Designing an antibody Fv against the Yersinia YopE regulator

The target is the YopE regulator of Yersinia enterocolitica serotype O:8 / biotype 1B.

Target sequence: MYSFEQAITQLFQQLSLSIPDTIEPVIGVKVGEFACHITEHPVGQILMFTLPSLDNNNEKETLLSHNIFSQDILKPILSWDEVGGHPVLWNRQPLNNLDNNSLYTQLEMLVQGAERLQTSSLISPPRSFS

Starting Fv, with its heavy (HC) and light (LC) chains each numbered sequentially: VH: QVQLQESGPGLVKPSETLSLTCTVSGFSVSDYHLHWVRQAPGKGLEWLGVIEDDGTTYYNTPFTSRLTISVDTSKNQFSLKLSSVTAADTAVYYCARLFLALLEHWGQGTLVTVSS VL: EIVLTQSPDFQSVTPKEKVTITCRASQSVGIHLHWYQQKPDQSPKLLIKHINSLQSGIPSRFSGSGSGTDFTLTINSLEAEDAATYYCQQNLGKIRTFGQGTKLEIK

Co-folded model of the target and the binder:
């Protein structure tokens, strides 16, 4: 069983980042233009999130289509944070039974999701067949 | 979608400067570490250098005196200049973007031939 | 400089056989060892990261193992589409290096 601190240490090694003496409850990692945040929430689960940039006149169908169900549990979910007043892109996985690559993969999926939202906000959803 | 595309002259004369540009889309050149890799015909991959998102450069040891990697943020491009070329510099040149510390996104490569 | 030496340089292999390619580093690289596949006239493609983690979309017949200075790429039950040149690559420090490559051909 990995602790939150052990999981973060492994991730930082994979990212070639200096491991701080003290692991804070919320860890920030900048990946390209995206400020990503990593925390244990709720207890026993790793939550990662970032604040995506969306176009001012977003097409709601395009944004909602992002959240279609997926067999990949790490596919990020786009949500609205009412308290903060902004969109949030996030994913979550259990801390138990992590392997050495689990957090790296979670972060990879989060950032790839954010990149797609930033560059594809004008792309219509695929049409159904006719 | 993240895309990288190399461009430049396909033929360069010996002793001149080889100059290539990588045009990118789907990200800003100022936000990522950007790499050049080359491959002489029939040979293996050779890492040339990187320009990091803060403008810091690191070059492979044989190239420290001849290689310059730079960024043009206004055009969303980064460039390679290799001075004093010889036939040994004939290669396919790739640009690549680092993602989570790994070279995951590559251009399609452009052949540069050094010949009289 | 960290030198990566692959073995063999070339191998001709029958489909469905198991293939093993080795990579030896001149000093310990820890987890910072990765594998790339390059098919003719194509850009290199990341195959395995951090010794043993498959890149998305890579078939499970590929696996990686090793530690320290000695690393192995394994292809279980080789397919015709696996004919390519394979490179190990390290990123322990700021200077990256590739192995010299291992070319696989299908008999």
């Amino acid at each position: 069983m990995y602790s939150f601190e052990q999981a973060i240490t492994q991730l930082f090694q994979q990212l070639s980042l200096s491991i701080p003496d003290t692991i804070e409850p919320v860890i920030g990692v900048k990946v390209g233009e995206f400020a990503c945040h990593i925390t244990e929430h709720p207890v026993g689960q790793i939550l990662m999130f970032t604040l995506p940039s969306l176009d001012n006149n977003n097409e709601k169908e395009t944004l909602l289509s992002h959240n279609i169900f997926s067999q990949d549990i790490l596919k990020p979910i786009l949500s609205w944070d009412e308290v903060g007043g902004h969109p949030v892109l996030w994913n979550r996985q259990p801390l138990n039974n992590l392997d050495n690559n689990s957090l790296y993969t979670q972060l990879e999926m989060l950032v790839q999701g954010a990149e797609r939202l930033q560059t594809s906000s004008l792309i219509s959803p695929p049409r159904s067949f006719s | 979608q993240v895309q990288l595309q190399e461009s430049g002259p396909g033929l360069v004369k010996p002793s001149e400067t080889l100059s290539l540009t990588c045009t990118v889309s789907g990200f800003s050149v100022s936000d990522y570490h950007l790499h050049w890799v080359r491959q002489a015909p029939g040979k293996g991959l050779e890492w040339l250098g990187v320009i990091e998102d803060d403008g810091t450069t690191y070059y492979n040891t044989p190239f420290t005196s001849r290689l310059t990697i730079s960024v043009d943020t206004s055009k969303n491009q980064f460039s390679l200049k290799l001075s004093s070329v010889t036939a040994a510099d004939t290669a396919v040149y790739y640009c690549a973007r680092l993602f989570l510390a790994l070279l995951e996104h590559w251009g399609q490569g452009t052949l540069v031939t050094v010949s009289s | 400089e960290i030198v990566l030496t692959q073995s063999p340089d070339f191998q001709s292999v029958t489909p469905k056989e198991k293939v093993t390619i080795t990579c030896r580093a001149s000093q310990s690289v820890g987890i910072h060892l990765h594998w790339y596949q390059q098919k003719p006239d194509q850009s290199p493609k990341l195959l395995i990261k951090h010794i043993n983690s498959l890149q998305s979309g890579i078939p499970s017949r590929f696996s990686g193992s090793g530690s320290g200075t000695d690393f192995t790429l394994t292809i279980n039950s080789l397919e015709a589409e696996d004919a390519a040149t394979y490179y190990c690559q390290q990123n322990l420090g700021k200077i990256r290096t590739f192995g010299q490559g291992t070319k696989l051909e299908i008999k």

Every structure and binding outcome here comes from computational prediction of the complex, and none is measured.

Q: HC Asp31, in CDR-H1, rests against target Gly32 and Glu33, close to the glutamate's negative charge. What happens on changing HC aspartate 31 to alanine?

A: The mutant ranks higher and becomes the current lead. Alanine keeps both contacts, so the likely benefit is relief from charge repulsion. Elsewhere, HC Phe99 leaves target Glu108, and LC Asn52 loses its hydrogen bond to target Asn101.

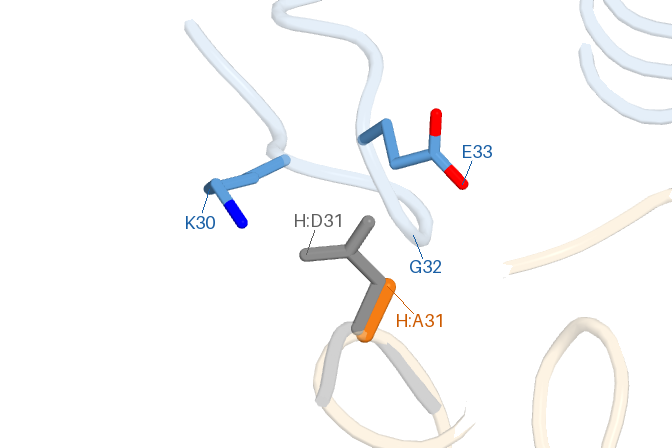
HC aspartate 31 to alanine beside target Lys30, Gly32 and Glu33, with the old side chain gray, the new one orange and the target blue. These views use one predicted model apiece and draw its polar contacts as dashes; the discussion ignores those that don't recur across predictions.

Q: HC Phe27 and Ser28 only graze target Glu33, while LC His50 lies against target Gln14 and Tyr104 and hydrogen-bonds to the Gln14 backbone. How do HC phenylalanine 27 to tyrosine, HC serine 28 to arginine and LC histidine 50 to tyrosine fare together?

A: They give a large predicted loss and are dropped. LC Tyr50 keeps the histidine's contacts and HC Tyr27 reaches target Leu122, but HC Tyr32 loses its contact with target Gly32 and its hydrogen bond to target Glu115. A disturbed CDR-H1 may contribute, though no single mutation can be blamed.

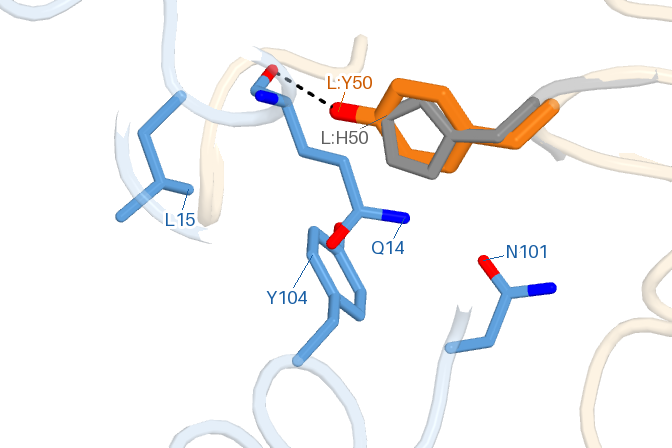
LC histidine 50 to tyrosine near target Gln14 and Tyr104.

Q: HC Gly26 hardly reaches target Thr119, and HC Ala101, in CDR-H3, sits against target Leu15. What comes of HC glycine 26 to glutamine with HC alanine 101 to isoleucine?

A: The pair is predicted to be harmless but no better, so the lead stays. The glutamine meets target Leu122 and the isoleucine adds target Tyr104. However, HC Leu100 loses target Leu15 and its backbone hydrogen bond to target Tyr104, and HC Tyr32 loses its bond to target Glu115. Gains and losses plausibly cancel.

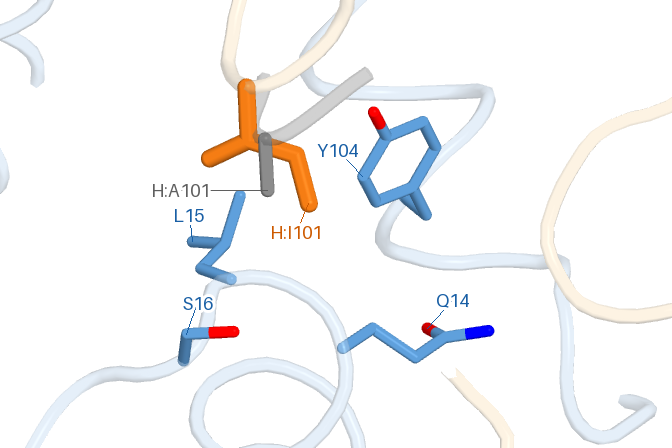
HC alanine 101 to isoleucine near target Leu15 and Tyr104.

Q: HC Ala31 touches target Gly32 and Glu33, whereas HC His33 and Leu98 have no consistent target partner. What about HC alanine 31 to tyrosine, HC histidine 33 to asparagine and HC leucine 98 to glycine?

A: This mutant ranks lower and is set aside. The tyrosine reaches nothing beyond alanine's partners, and hydrogen bonds vanish from HC Tyr32 to target Glu115 and from LC His50 to target Gln14. Added bulk or a more flexible CDR-H3 could be shifting the loops.

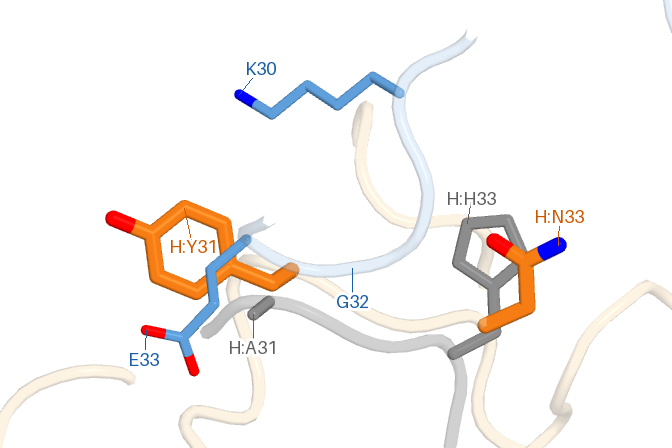
HC alanine 31 to tyrosine and histidine 33 to asparagine, with target Lys30, Gly32 and Glu33.

Q: LC Ser53, in CDR-L2, touches and hydrogen-bonds to target Asn101, LC Lys94 makes no lasting contact, and HC Ala31 still meets target Gly32 and Glu33. What follows from HC alanine 31 to serine, LC serine 53 to aspartate and LC lysine 94 to aspartate?

A: The combination is expected to reduce affinity, and the lead holds. HC Ser31 loses target Glu33, and LC Asp53 trades target Asn101 for a hydrogen bond to target Ser102. Those losses may matter, as may added negative charge facing an acidic site.

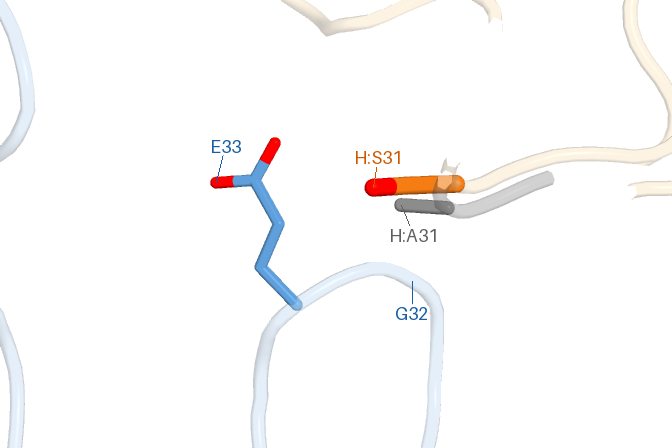
HC alanine 31 to serine beside target Gly32 and Glu33.

Q: HC Glu104 sits near the like charge of target Glu108, and LC His50 engages target Gln14 and Tyr104. How does HC glutamate 104 to asparagine with LC histidine 50 to threonine compare?

A: It is a predicted loss, and neither mutation is kept. The charge repulsion goes, but threonine, though still touching target Gln14, loses the backbone hydrogen bond and the contact with target Tyr104. Its shorter reach may cost more than the charge relief returns.

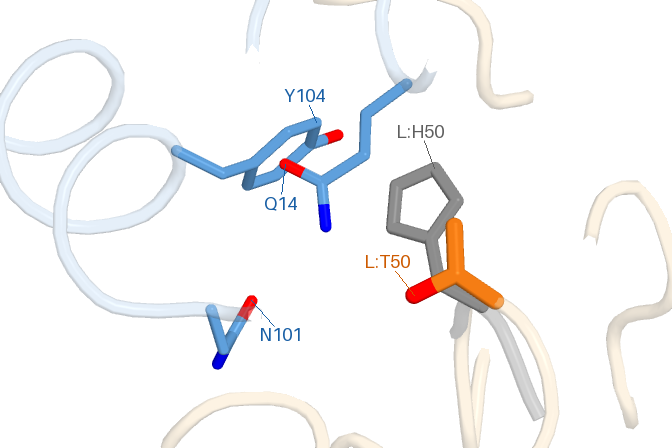
LC histidine 50 to threonine near target Gln14, Asn101 and Tyr104.

Q: LC Ile31 leans on target Gln13 and Gln14, LC Ser53 on target Asn101, and HC Ala31 on target Gly32 and Glu33. What is the effect of HC alanine 31 to glycine, LC isoleucine 31 to threonine and LC serine 53 to leucine?

A: The set is predicted to be harmful and is discarded. Both smaller residues nearly lose touch with the target, while leucine gains target Tyr104 but gives up serine's hydrogen bond. HC Tyr32 and LC His50 also lose their hydrogen bonds to the target, suggesting a looser fit across both chains.

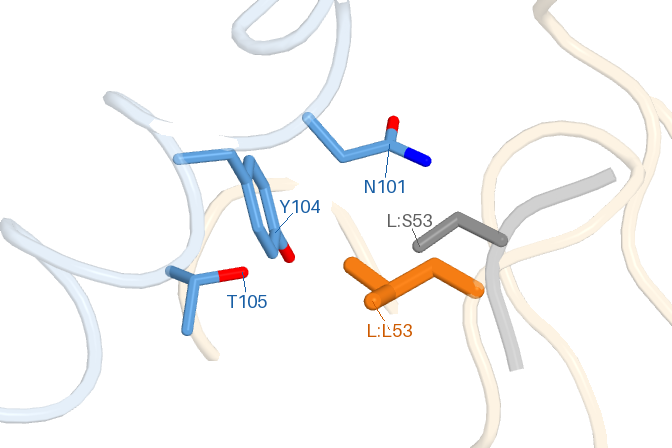
LC serine 53 to leucine near target Asn101, Tyr104 and Thr105.

Q: HC Arg97, at the base of CDR-H3, forms a salt bridge with target Glu115. What does HC arginine 97 to asparagine do alone?

A: It ranks far lower, so arginine stays. The mutant cannot be placed reliably on the target, leaving its contacts unknown. A short, neutral side chain cannot form the salt bridge, which suggests that this charge pair anchors the complex.

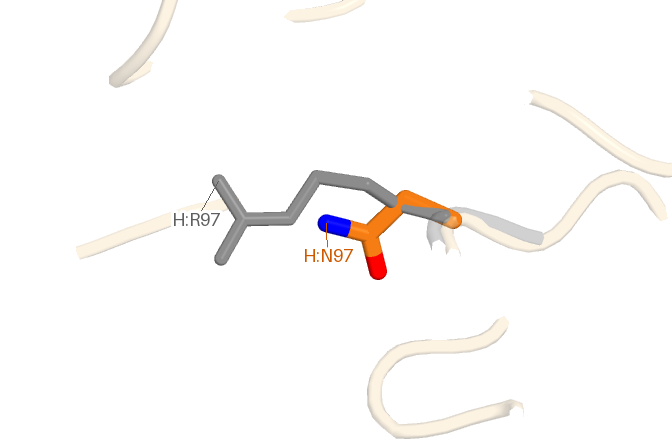
HC arginine 97 to asparagine, with the earlier binder overlaid on the mutant's pose.

Q: HC Ser28 just brushes target Glu33. What results from HC serine 28 to lysine?

A: The ranking is essentially unchanged, as is the lead. Lysine lies against target Glu33 and hydrogen-bonds to it through its own backbone, but forms no salt bridge with it. HC Asp53 pairs with target Lys30, while HC Tyr32 loses its bond to target Glu115, perhaps an even trade.

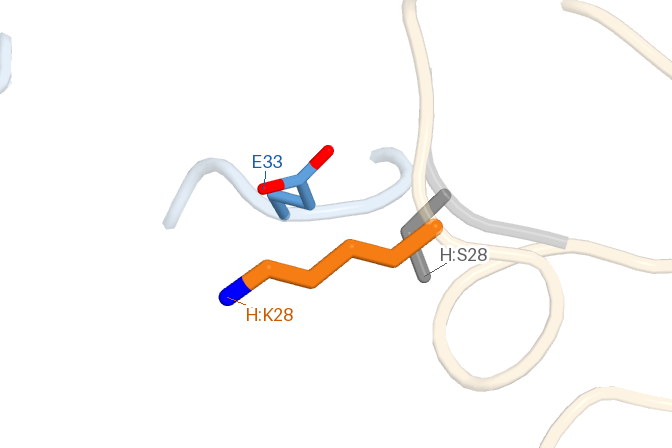
HC serine 28 to lysine beside target Glu33.

Q: HC Leu98 and LC Gly30 lack steady target contacts, and HC Leu102 only skims target Tyr104. How do HC leucine 98 to glutamate, HC leucine 102 to valine and LC glycine 30 to serine perform?

A: They bring a predicted gain, and all three enter the current lead. LC Ser30 hydrogen-bonds to target Gln13, while the new HC residues add no contact. HC Phe99 regains target Glu108, and LC Asn52 bonds to target Asn101 again. The serine's bond is a plausible cause, but the HC mutations could also help by shaping CDR-H3.

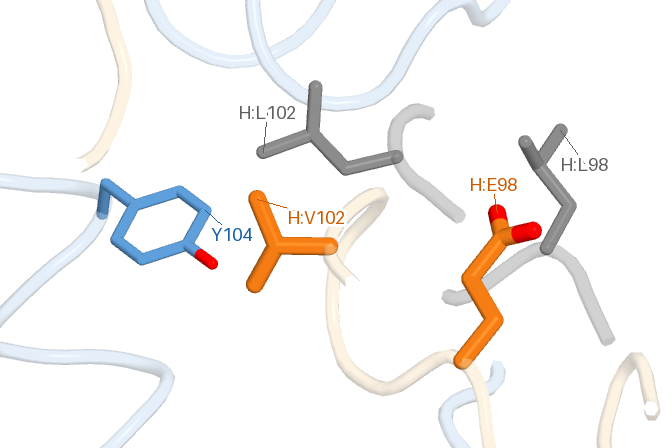
HC leucine 102 to valine and leucine 98 to glutamate, with target Tyr104.

Q: HC Phe99 now contacts target Val31, Glu108, Val111 and Gln112. HC Leu100 nestles among target Leu15, Val31, Tyr104, Leu107 and Glu108, and LC Ser53 touches target Asn101. What happens with HC phenylalanine 99 to histidine, HC leucine 100 to methionine and LC serine 53 to glutamine?

A: The mutant ranks lower and is not kept. Methionine preserves leucine's contacts and glutamine adds target Tyr104 and Thr105, but histidine makes only glancing contact. HC Tyr32 and Arg97 both let go of target Glu115. The smaller, more polar ring probably suits this largely hydrophobic patch poorly.

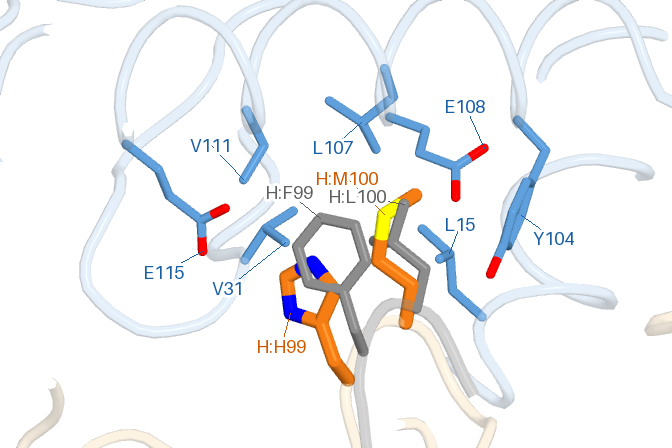
HC leucine 100 to methionine and phenylalanine 99 to histidine among target Leu15, Val31, Tyr104, Val111 and Glu115.

Q: In the current lead, HC Ser28 still scarcely meets target Glu33. What about HC serine 28 to threonine?

A: It is predicted to be tolerated, with no advantage, and serine remains. Threonine touches and hydrogen-bonds to target Glu33, while HC Phe99 loses target Glu108. As with lysine, extra contact at this edge seems to buy little.

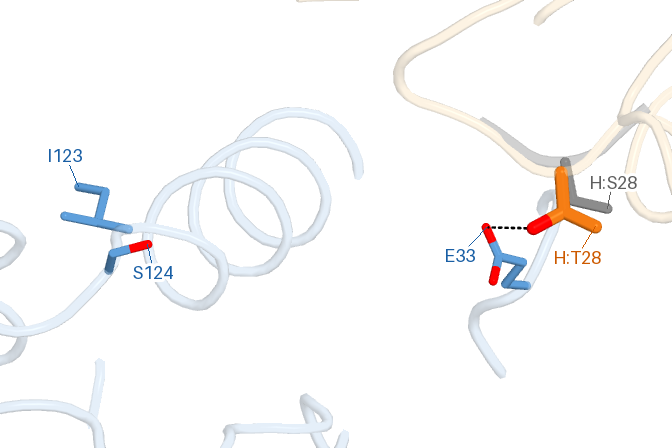
HC serine 28 to threonine near target Glu33, Ile123 and Ser124.

Q: HC Arg97 remains paired with target Glu115. How does HC arginine 97 to histidine fare?

A: The mutation is predicted to be damaging, and the lead stands. Histidine finds no steady partner, and HC Phe99 slips off target Glu108 and Gln112. Shorter and mostly uncharged, histidine apparently shares asparagine's inability to replace the salt bridge.

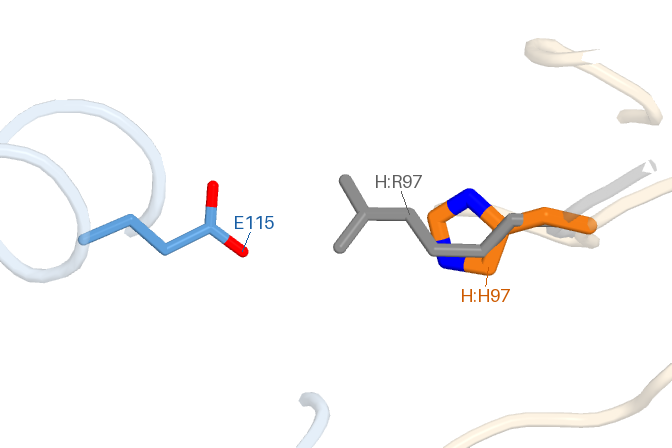
HC arginine 97 to histidine, with target Glu115.

Q: HC Ala101 rests on target Leu15. What is the effect of HC alanine 101 to proline?

A: There is a slight predicted loss, so alanine stays. Proline keeps the same partner, although HC Phe99 loses target Glu108. That contact also disappears harmlessly with HC Thr28, so the contacts do not explain the result. Proline's rigid backbone may mildly strain the loop.

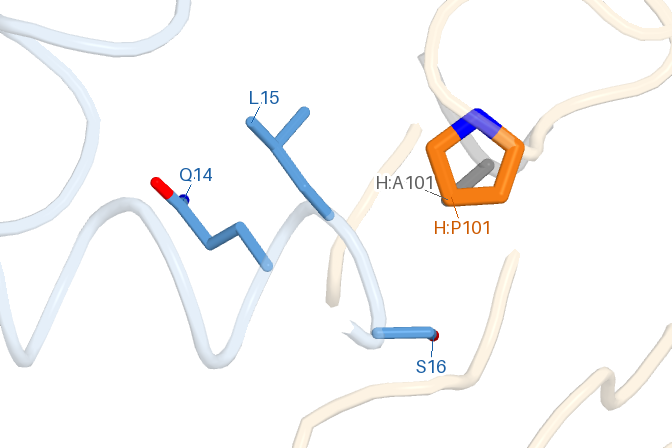
HC alanine 101 to proline near target Gln14, Leu15 and Ser16.

Q: LC Asn52 hydrogen-bonds to target Asn101, and LC Ser53 lies against the same residue. What comes of LC asparagine 52 to aspartate with LC serine 53 to asparagine?

A: The pair is expected to enhance affinity and joins the current lead. Each new residue repeats its predecessor's contact, so no clear cause emerges. Aspartate may accept a stronger hydrogen bond, or asparagine may fit more closely.

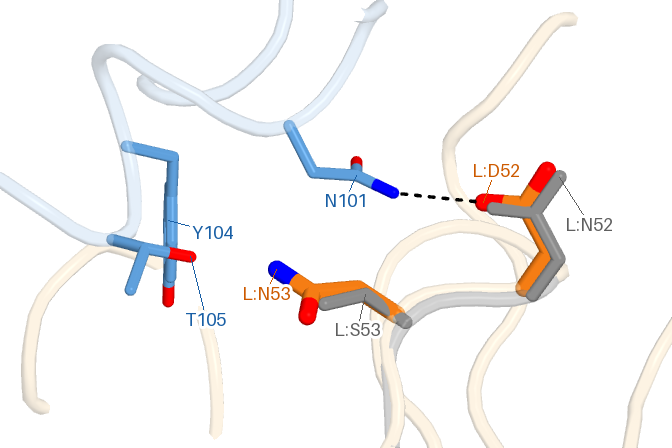
LC serine 53 to asparagine and asparagine 52 to aspartate near target Asn101, Tyr104 and Thr105.

Q: HC Phe99 now presses on target Val111 and Gln112, HC Phe27 has no steady partner, and LC His32 grazes target Gln13, Gln14 and Ser16. What follows from HC phenylalanine 27 to tyrosine, HC phenylalanine 99 to isoleucine and LC histidine 32 to glutamine?

A: This mutant ranks lower and is dropped. Glutamine hydrogen-bonds to target Ser16 and the target Gln13 backbone, but isoleucine loses the ring's packing. Bonds from LC Ser30 to target Gln13 and from HC Glu104 to target Gln112 also go. New polar contacts seemingly cannot offset these losses.

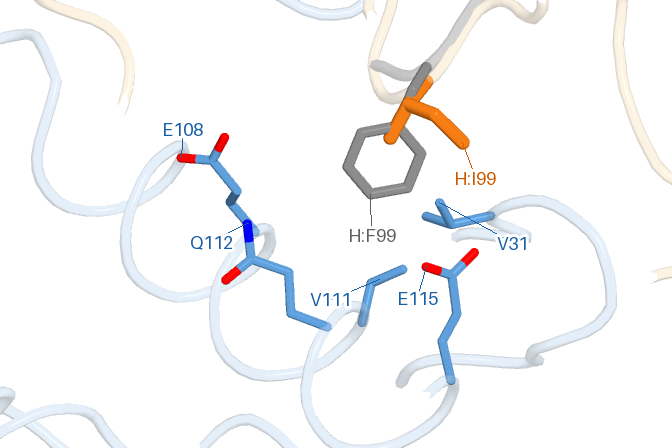
HC phenylalanine 99 to isoleucine near target Val111, Gln112 and Glu115.

The best design ranks far higher than the start and has a confidently predicted interface. It carries HC Ala31, Glu98 and Val102, along with LC Ser30, Asp52 and Asn53.

Final sequence: VH: QVQLQESGPGLVKPSETLSLTCTVSGFSVSAYHLHWVRQAPGKGLEWLGVIEDDGTTYYNTPFTSRLTISVDTSKNQFSLKLSSVTAADTAVYYCAREFLAVLEHWGQGTLVTVSS VL: EIVLTQSPDFQSVTPKEKVTITCRASQSVSIHLHWYQQKPDQSPKLLIKHIDNLQSGIPSRFSGSGSGTDFTLTINSLEAEDAATYYCQQNLGKIRTFGQGTKLEIK

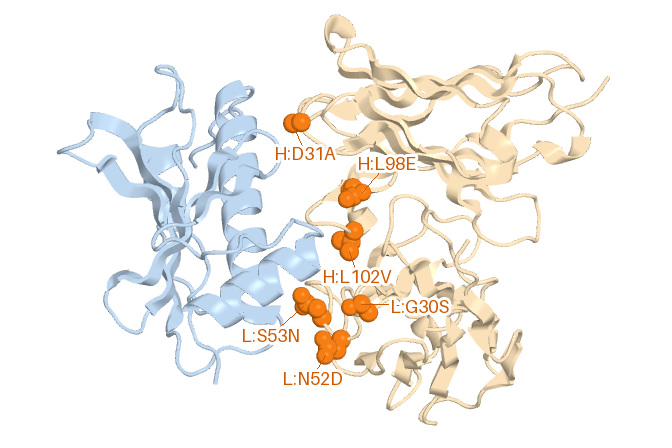
The final complex, with the target pale blue, the binder pale orange and side chains that differ from the start as orange spheres.

The predictions favor a binder centered on CDR-H3. HC position 97 calls for a long, positive side chain facing target Glu115, since asparagine and histidine each rank below arginine when tested alone. HC Tyr32 bonds to the same glutamate, though some mutants lose that bond without a net penalty. Nearby, HC Phe99, Leu100 and Ala101 cover the hydrophobic surface formed by target Leu15, Val31, Tyr104, Leu107 and Val111. A large nonpolar ring appears preferred at HC position 99, although its replacements come only in combinations, and alanine suffices at HC position 101.

Around this center, the predictions favor a small, neutral alanine at HC position 31, beside target Glu33. Target Gln13 and Gln14 are served by hydrogen bonds from LC Ser30 and His50 and by packing from LC Ile31. Polar LC Asp52 and Asn53 together suit target Asn101, and LC Lys49, never varied, pairs with target Glu108.

The predictions argue against placing an acid beside target Glu33, giving up the salt bridge to target Glu115, or shrinking nonpolar side chains that already pack well. Extra contacts at the rim, such as those from HC position 28, bring no predicted gain by themselves and do not appear to make up for a disturbed center.